The target is an ABM domain-containing protein from Bacillales.

Target sequence: MFVITNTLKVEKGNEEKVLARFERLGGIEETPGFILLNVLKTRGTKEYDEFTIFSKWESKEAHDQWTKTESFRQSHRGERSEYVLDFGIAFYDVVAEKAGTGKSPQDAI

Starting minibinder sequence: SIEEEFDEYDPIMAMLMFFGPGFMTEEERREFYRELEDLLKRVGDPNSPEAKYIRRMLRMLKRLIERVKEEEEAEAQQ

In silico complex, binder last:
């Protein structure tokens, strides 16, 4: 399994615009080899908002094939992203995993 | 206009920066970088909002191109 993270530093007050771009990813959940996507907001930042887009794929090839789709091309249309101050990207192999079974913390007490 | 021309290219760059590198080859990414450099030269006022935005985009693109190149080189050695 393969993971990409995209970290964005964004001018304060633009969270709605960041989330709206993710809503335009309609159809990604049906993409072959797509597993999940999370949009993470870093807690405690003061000068900017920071988001990490965590996406998990069965393979790097599955991700790369998604980027060649018409759905991906349509998702990159839009207004300028002038509110983006900086970004980072990282690539990961998943070498170990544990998944939750859905037990509620209240049930455990 | 330069602004209209830039708007046609900017959505591509937002997607590359936002969703990662699989859309373009290394040479296509470098060509896009050069096109933005040329666009910046055609913006008359270097202190305009357009010029500042293009320079910010160029900095982010340069880091993206280098990071993706590193990943592609590591994969090719496997």
């Amino acid at each position: 399994m393969f993971v990409i993270t995209n970290t964005l530093k964004v001018e304060k007050g633009n969270e709605e615009k960041v989330l709206a771009r993710f809503e335009r990813l309609g159809g990604i959940e049906e993409t072959p080899g797509f597993i999940l996507l999370n949009v993470l907001k870093t807690r405690g930042t003061k000068e900017y908002d920071e988001f990490t887009i965590f996406s998990k794929w069965e393979s790097k090839e599955a991700h790369d094939q998604w980027t060649k789709t018409e759905s991906f091309r349509q998702s990159h249309r839009g207004e300028r992203s002038e509110y983006v101050l900086d970004f980072g990207i990282a690539f990961y192999d998943v070498v170990a995993e544990k998944a939750g079974t859905g037990k509620s913390p209240q049930d455990a007490i | 206009s330069i602004e209209e021309e830039f708007d046609e290219y900017d959505p591509i760059m937002a997607m590359l920066m936002f969703f990662g590198p699989g859309f373009m080859t290394e040479e296509e990414r470098r060509e896009f970088y050069r096109e933005l450099e040329d666009l910046l030269k055609r913006v008359g006022d270097p202190n305009s909002p357009e010029a500042k935005y293009i320079r910010r985009m160029l900095r982010m693109l340069k880091r993206l191109i280098e990071r993706v190149k590193e990943e592609e080189e590591a994969e090719a050695q496997q």

All the structures and binding outcomes described here come from computation, and none has been measured.

## Positions 21 and 64

The first variant has leucine in place of Pro21 and tyrosine in place of Leu64, and it is strongly disfavored by the calculation. In the starting binder, the loop residue Pro21 rests on the target's Phe91, while Leu64 in helix 3 covers the target's Phe87 and Ile89. The variant cannot be placed reliably, so its contacts cannot tell us which mutation is responsible. The starting sequence remains the working design.

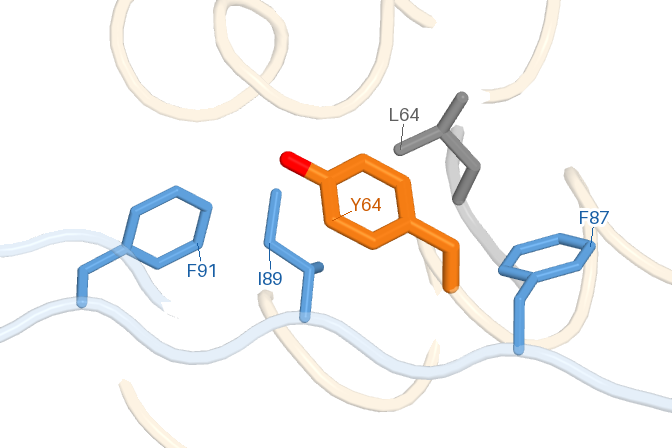
Tyrosine in place of Leu64 near the target's Phe87, Ile89 and Phe91, with the old side chain gray, the new one orange and target residues blue. These views use one predicted model apiece and draw its polar contacts as dashes; the text counts only contacts that most of the models share.

## Positions 17 and 19

Phenylalanine in place of Met17, with tryptophan in place of Phe19, leaves the prediction about level. Both sit in helix 1. Met17 only grazes the target's Asn6, whereas the new ring reaches the target's Phe22. Meanwhile, position 19 gives up the target's Trp66 and finds no stable partner. A gain and a loss may be cancelling, and neither mutation is kept.

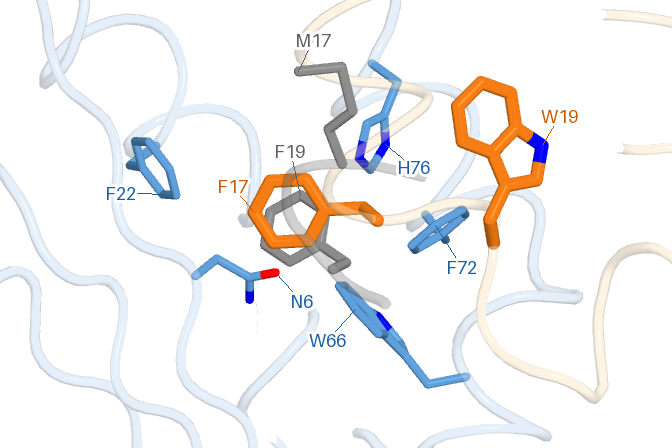
Phenylalanine in place of Met17 and tryptophan in place of Phe19, with the old binder overlaid on the new pose, near the target's Asn6, Phe22 and Trp66.

## Positions 6 and 63

Lysine in place of Phe6, together with tryptophan in place of Arg63, is predicted to impair binding. Originally, Phe6 in helix 1 leans on the target's Arg80, and Arg63 in helix 3 forms a salt bridge with the target's Asp86. No dependable pose emerges for the variant. Either a positive charge beside Arg80 or the missing partner for Asp86 could be to blame, and both mutations are dropped.

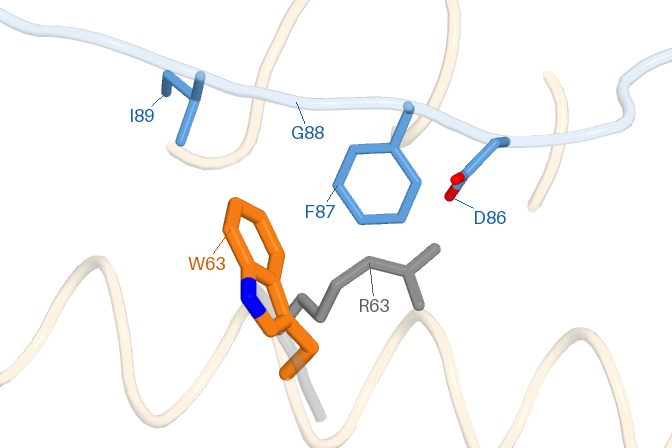
Tryptophan in place of Arg63, beside the target's Asp86, Phe87 and Ile89.

## Positions 50 and 64

With aspartate in place of Glu50 and tyrosine in place of Leu64, the variant comes out far ahead in the prediction and becomes the working design. In helix 3, Tyr64 covers the target's Phe87 and Ile89 as leucine did, but offers a broader face. Position 50 trades a glancing touch on the target's Arg80 for proximity to its Glu82, a like charge that hardly explains a gain.

Helix 1 also engages further, with Met13, Met17 and Phe18 gaining the target's Phe87, Val84 and Tyr83, respectively. In the binder's loop, Pro21 and Phe23 release the target's Phe91 and Arg73. Better hydrophobic packing is a plausible cause, though neither mutation can be credited alone. Since Tyr64 is accommodated here, suspicion for the first variant shifts toward Leu21.

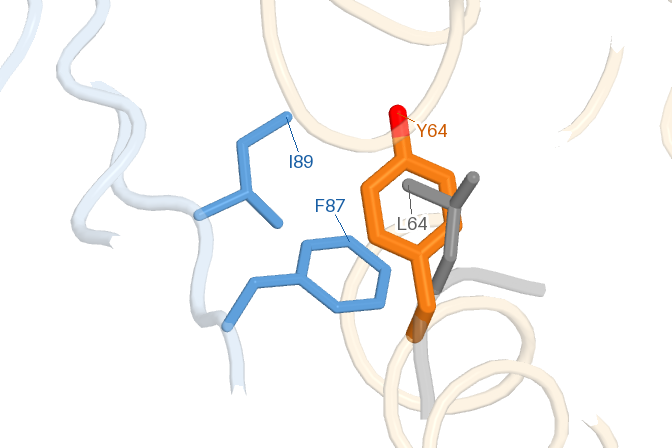
Tyrosine in place of Leu64, with the target's Phe87 and Ile89.

## Arginine at 18

Arginine in place of Phe18 underperforms badly in silico and is not kept. In the working design, this helix 1 ring occupies a largely hydrophobic pocket formed by the target's Leu8, Val18, Arg21, Phe22, Ile53, Tyr83 and Val84, while its backbone hydrogen-bonds to the target's Asn6. Arginine merely brushes the target's Phe72, and the binder shifts. Burying a charge in that pocket is probably too costly, and a new salt bridge from the binder's Asp10 to the target's Arg21 does not make up for it.

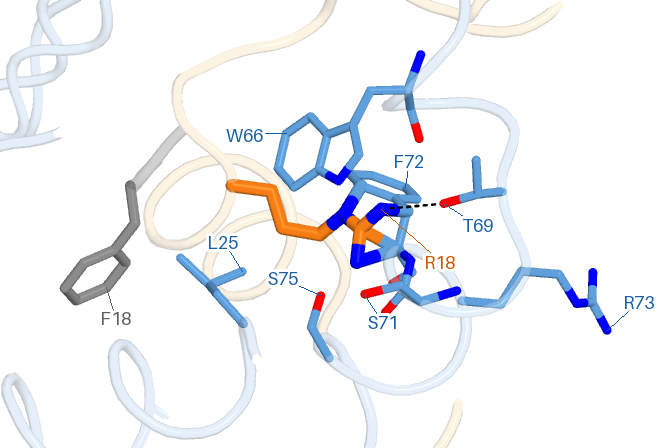
Arginine in place of Phe18, with the old binder overlaid on the new pose, near the target's Leu25, Trp66 and Phe72.

## Tyrosine at 56

The calculation disfavors tyrosine in place of Arg56. From helix 3, the arginine hydrogen-bonds to the target backbone at Glu82 and Val84 and lies against Leu85. Tyrosine bonds to that backbone at Ser81 and Val84 and leans on Glu82 instead of Leu85, while the binder's Phe18 loses the target's Tyr83. A flexible, charged donor may suit this stretch better than a hydroxyl on a rigid ring. Arg56 stays.

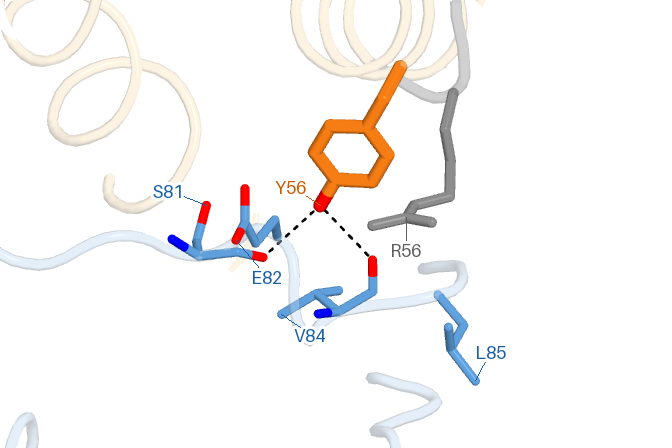
Tyrosine in place of Arg56, with the target's Ser81, Glu82, Val84 and Leu85.

## Positions 10 and 75

Glutamate in place of Asp10 and alanine in place of Glu75 make little difference to the prediction. In helix 1, the longer acid preserves contact with the target's Arg80 and hydrogen bonds to its Ser81. Near the end of helix 3, alanine removes a salt bridge to the target's Lys60. That bridge seems dispensable, unless a gain elsewhere masks its loss. The working design is unchanged.

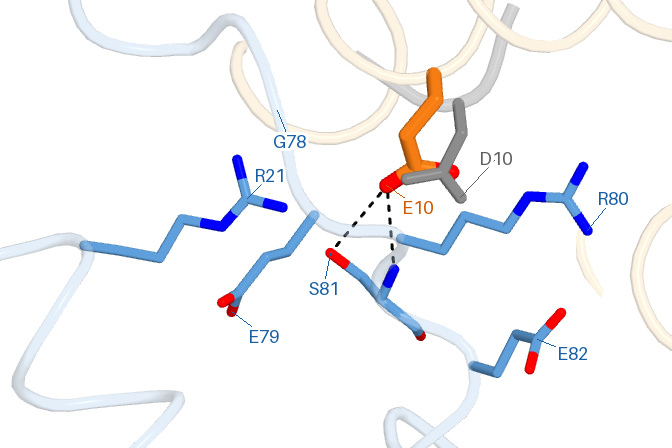
Glutamate in place of Asp10, near the target's Arg21, Arg80 and Ser81.

## Serine at 13

Serine in place of Met13 comes out behind in the prediction and is set aside. The methionine reaches from helix 1 to the target's Phe87, whereas serine hydrogen-bonds to the target's Arg21. The binder moves, pulling its Met15 off the target's Phe72 and His76 and its Met17 off the target's Val84. A long nonpolar side chain here appears to help keep the helix seated.

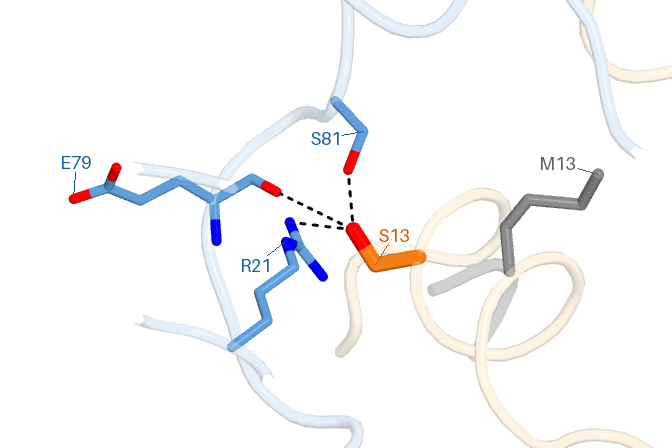
Serine in place of Met13, with the old binder overlaid on the new pose, near the target's Arg21, Glu79 and Ser81.

## Phenylalanine at 17

Phenylalanine in place of Met17, now on its own, is predicted to impair binding. The ring retains methionine's contacts with the target's Val84 and Phe87 and adds Ser81. Its neighbors in helix 1 lose ground, however: Met13 leaves the target's Phe87, and Phe18 leaves the target's Tyr83 and Val84. In this working design, the rigid ring may crowd them out, and it is not adopted.

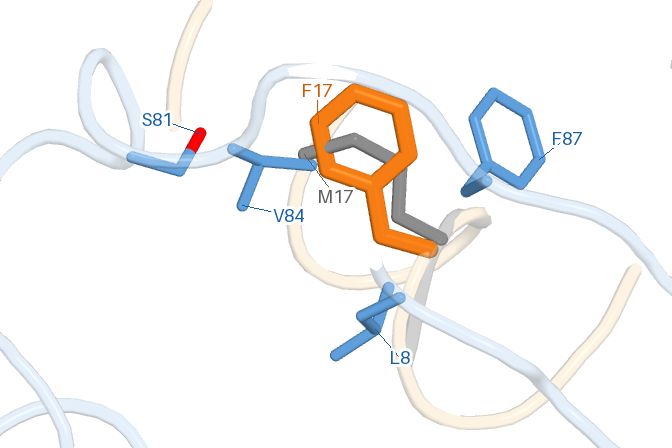
Phenylalanine in place of Met17, among the target's Leu8, Ser81, Val84 and Phe87.

## Serine at 17

Serine in place of Met17 also underperforms in silico. It only skims the target's Asn6, Leu8, Val84 and Phe87, and the binder's Phe18 again loses the target's Tyr83 and Val84. Taken with the phenylalanine result, this suggests a space best filled by something both hydrophobic and pliable. Methionine is retained.

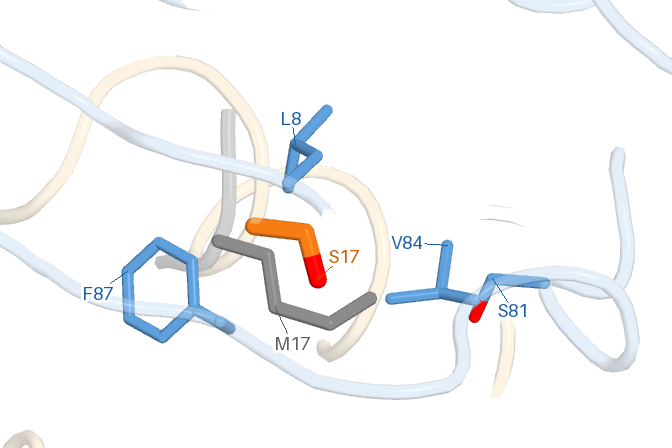
Serine in place of Met17, among the target's Leu8, Ser81, Val84 and Phe87.

## Isoleucine at 18

Isoleucine in place of Phe18 is disfavored by the calculation, so the phenylalanine stays. Isoleucine touches the target's Arg21 and Leu25 but misses most of the pocket that the ring fills. The binder's Asp10 also exchanges its hydrogen bonds to the target's Ser81 for a salt bridge with Arg80. Hydrophobicity alone seems insufficient here, and the ring's reach and flat shape probably matter too.

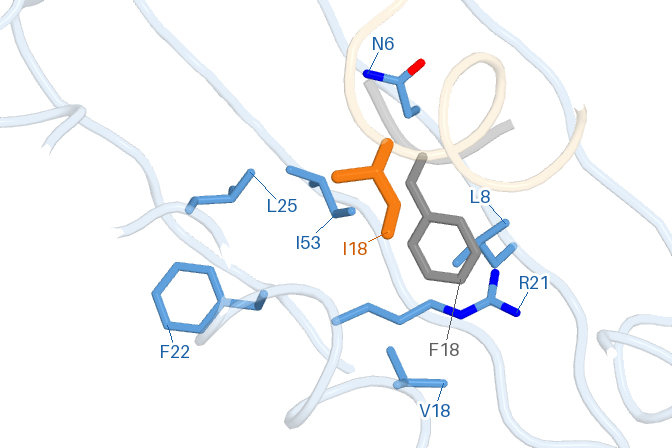
Isoleucine in place of Phe18, with the target's Leu8, Val18, Arg21, Phe22 and Leu25.

## Positions 6 and 53

A variant with histidine in place of both Phe6 and Tyr53 comes out behind in the prediction. His6 meets the target's Glu82, whereas Phe6 in the working design only grazes the target's Arg80. In helix 3, His53 stays against Glu82 but lacks tyrosine's hydrogen bond and contact with the target's Ser81. The binder's Met13 and Phe18 lose packing as well. The shorter ring at 53 may fall short of Ser81, but the two effects cannot be separated. Neither mutation is kept.

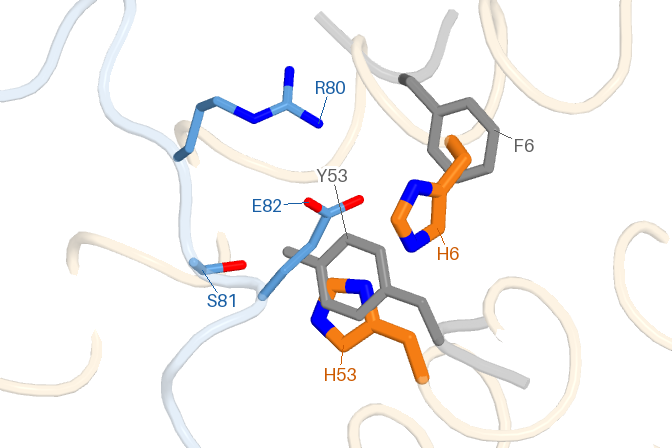
Histidine in place of Phe6 and of Tyr53, around the target's Arg80, Ser81 and Glu82.

## Positions 16 and 19

Asparagine in place of Leu16, with methionine in place of Phe19, is predicted to impair binding. Position 16 goes from a light touch to fuller contact with the target's Phe87. The larger change is at 19, where the working design's ring lies among the target's Phe22, Leu25, Trp66, Phe72 and His76, and methionine scarcely reaches the last two. Losing this aromatic cluster is a likely cost, although a polar residue at 16 may contribute. Both mutations are discarded.

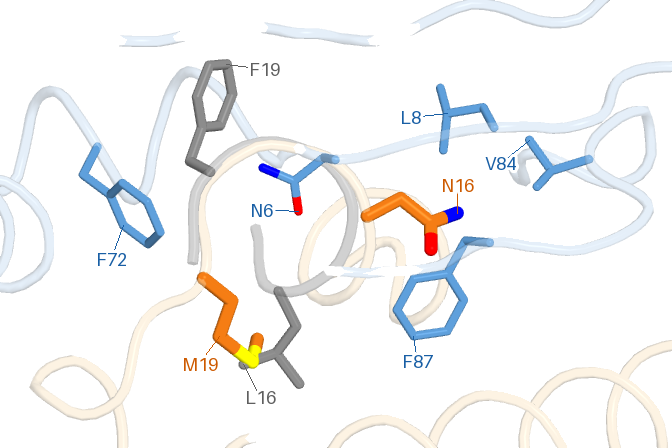
Asparagine in place of Leu16 and methionine in place of Phe19, with the old binder overlaid on the new pose, near the target's Asn6, Phe72 and Phe87.

## Positions 6 and 64

The calculation heavily disfavors histidine in place of Phe6 combined with proline in place of Tyr64, and the working design stands. There is no trustworthy pose to inspect. Proline removes the ring that covers the target's Phe87 and Ile89 and, lacking a backbone amide hydrogen, probably distorts helix 3. It is the natural suspect, though His6 is not cleared.

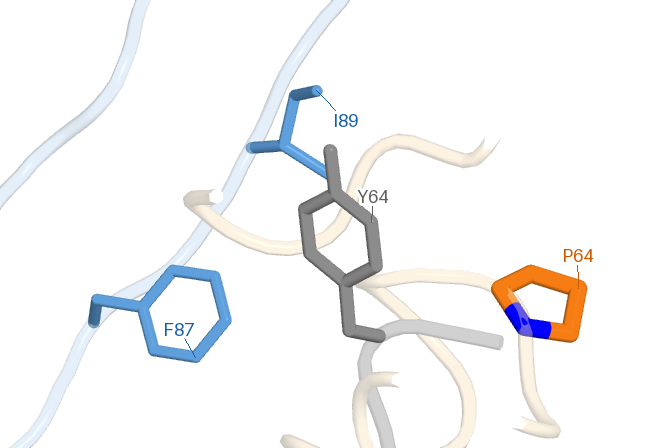
Proline in place of Tyr64, with the variant overlaid on the earlier pose, beside the target's Phe87 and Ile89.

## Positions 67 and 71

Tyrosine in place of Arg67 and glycine in place of Glu71 together underperform in silico. Both original side chains lie against the target's Phe91. Tyr67 keeps arginine's contact with the target's Ile89 but settles toward Phe87 and Gly88, while glycine hardly reaches Phe91. The binder's Met13 and Met15 also lose contacts. Weaker cover of Phe91 by helix 3, or glycine loosening that helix, could account for the result. The pair is not carried forward.

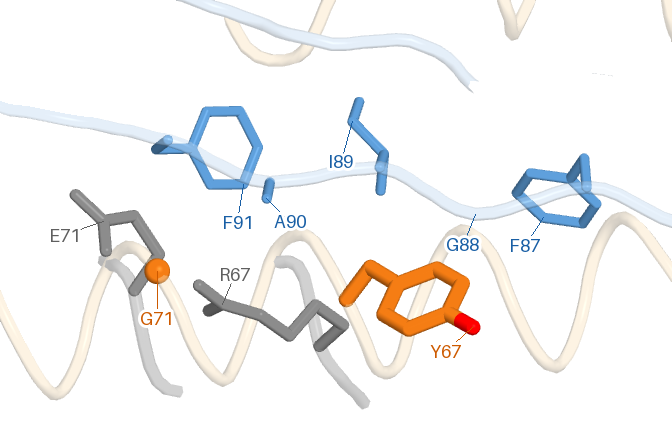
Tyrosine in place of Arg67 and glycine in place of Glu71, along the target from Phe87 to Phe91.

## Aspartate at 47

Aspartate in place of Asn47 is essentially neutral in the prediction and is not retained. This binder loop position makes no lasting contact with the target as either residue, which fits its indifference to the added charge.

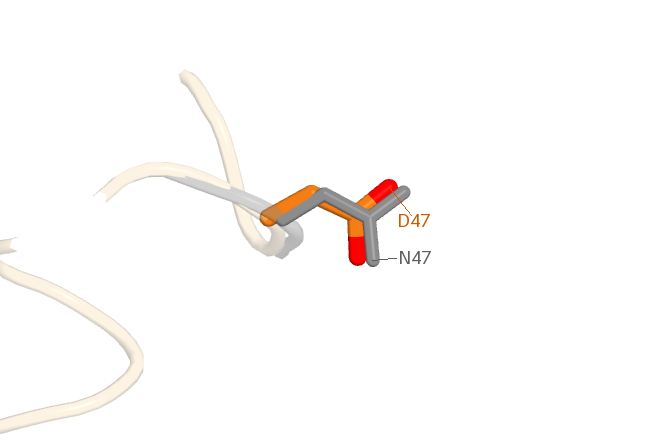
Aspartate in place of Asn47, with no target residue near enough to be drawn.

## Asparagine at 50

With asparagine in place of Asp50, the variant performs about the same in silico, and Asp50 stays. The amide removes the like charge near the target's Glu82 and lightly touches its Arg80, which gains a salt bridge from the binder's Glu3. The apparent repulsion therefore seems to cost little, and a negative charge at 50 does not look necessary either.

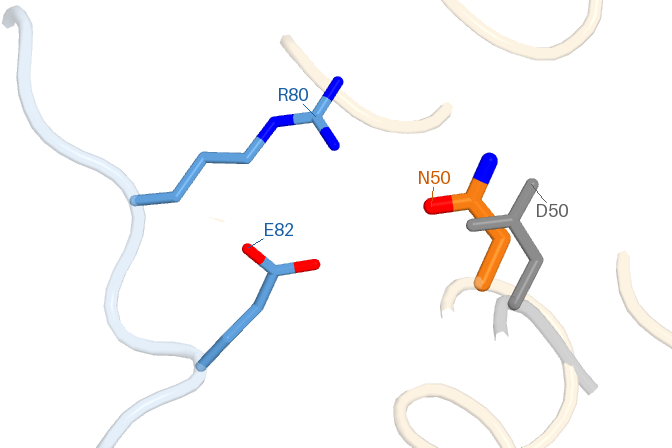
Asparagine in place of Asp50, near the target's Arg80 and Glu82.

## Leucine at 6

Leucine in place of Phe6 is predicted to improve binding greatly, and this variant becomes the working design. Leucine nestles against the target's Arg80, which the ring only grazed, and the binder's Glu3 gains a backbone hydrogen bond to the same residue. Further along helix 1, Met15 moves from the target's Phe72 and His76 to its Thr67 and Glu70, and the binder's Phe19 also leaves Phe72. The smaller, helix-friendly side chain may let helix 1 sit more closely against the target's loop.

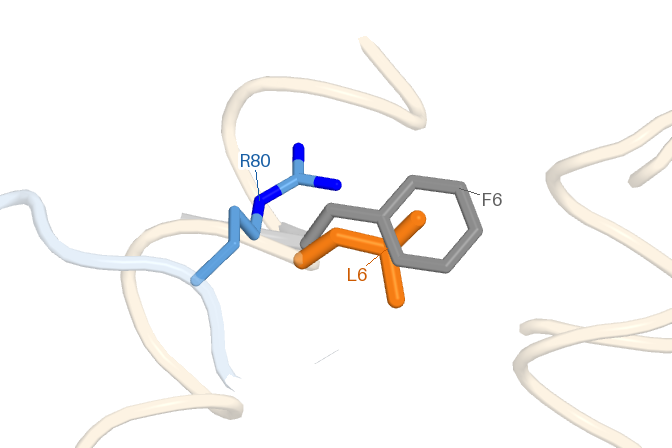
Leucine in place of Phe6, beside the target's Arg80.

## Positions 15 and 63

Proline in place of Met15, with lysine in place of Arg63, comes out far behind in the prediction. Met15 lies along the target's Thr67, Glu70, Ser71 and Gln74, whereas proline meets Phe72 and His76. Lysine preserves the salt bridge to the target's Asp86 and adds a hydrogen bond to its Phe87 backbone. Elsewhere, the binder's Phe18 loses the target's Tyr83, and the binder's Tyr53 loses its hydrogen bond to the target's Ser81. Proline disturbing helix 1 is the likelier cause, though it is not tested alone. Neither mutation is kept.

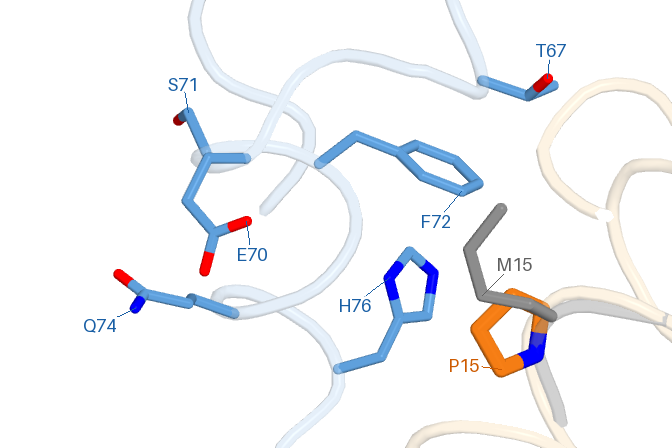
Proline in place of Met15, near the target's Thr67, Glu70, Phe72 and His76.

## The resulting design

The best design overall carries leucine in place of Phe6, aspartate in place of Glu50 and tyrosine in place of Leu64. The calculation strongly favors it over the start and models its interface with confidence.

Final sequence: SIEEELDEYDPIMAMLMFFGPGFMTEEERREFYRELEDLLKRVGDPNSPDAKYIRRMLRMLKRYIERVKEEEEAEAQQ

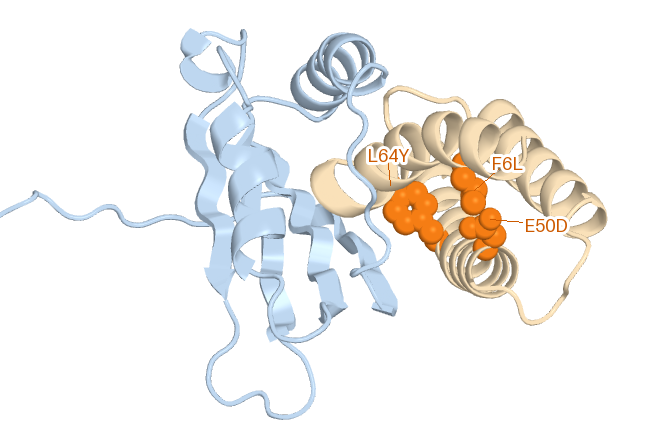
The whole final complex, with the target pale blue, the binder pale orange and the side chains that differ from the start as orange spheres.

## What this target wants

The predictions favor a hydrophobic center on the binder's helix 1. Phe18 has the clearest support, filling the pocket around the target's Leu8, Phe22 and Val84 as neither arginine nor isoleucine does. Flexible methionines at binder positions 13 and 17 suit the surface around the target's Phe87. Phe19 and Met15 extend the binder's contact onto the target's helices, though their evidence comes from paired mutations.

Along the target's loop from Arg80 to Val84, the favored design uses leucine rather than phenylalanine at 6, a salt-bridging acid at 7, and hydrogen bonds from an acid at 10, tyrosine at 53 and arginine at 56. Helix 3 then follows the target's strand, with Arg63 opposite the target's Asp86 and with Met60, Tyr64, Arg67 and Glu71 covering the target's Phe87, Ile89 and Phe91. Charge at binder positions 47, 50 and 75 appears to matter little.

The calculations argue against a charge in the central pocket, small polar residues at 13 or 17, and a rigid ring at 17. Variants that put proline into either contacting helix, or replace the loop's Pro21, also fare very poorly, although each carries a second mutation. Above all, the predictions favor keeping helix 1 seated, since a new local contact seldom makes up for dislodging its neighbors.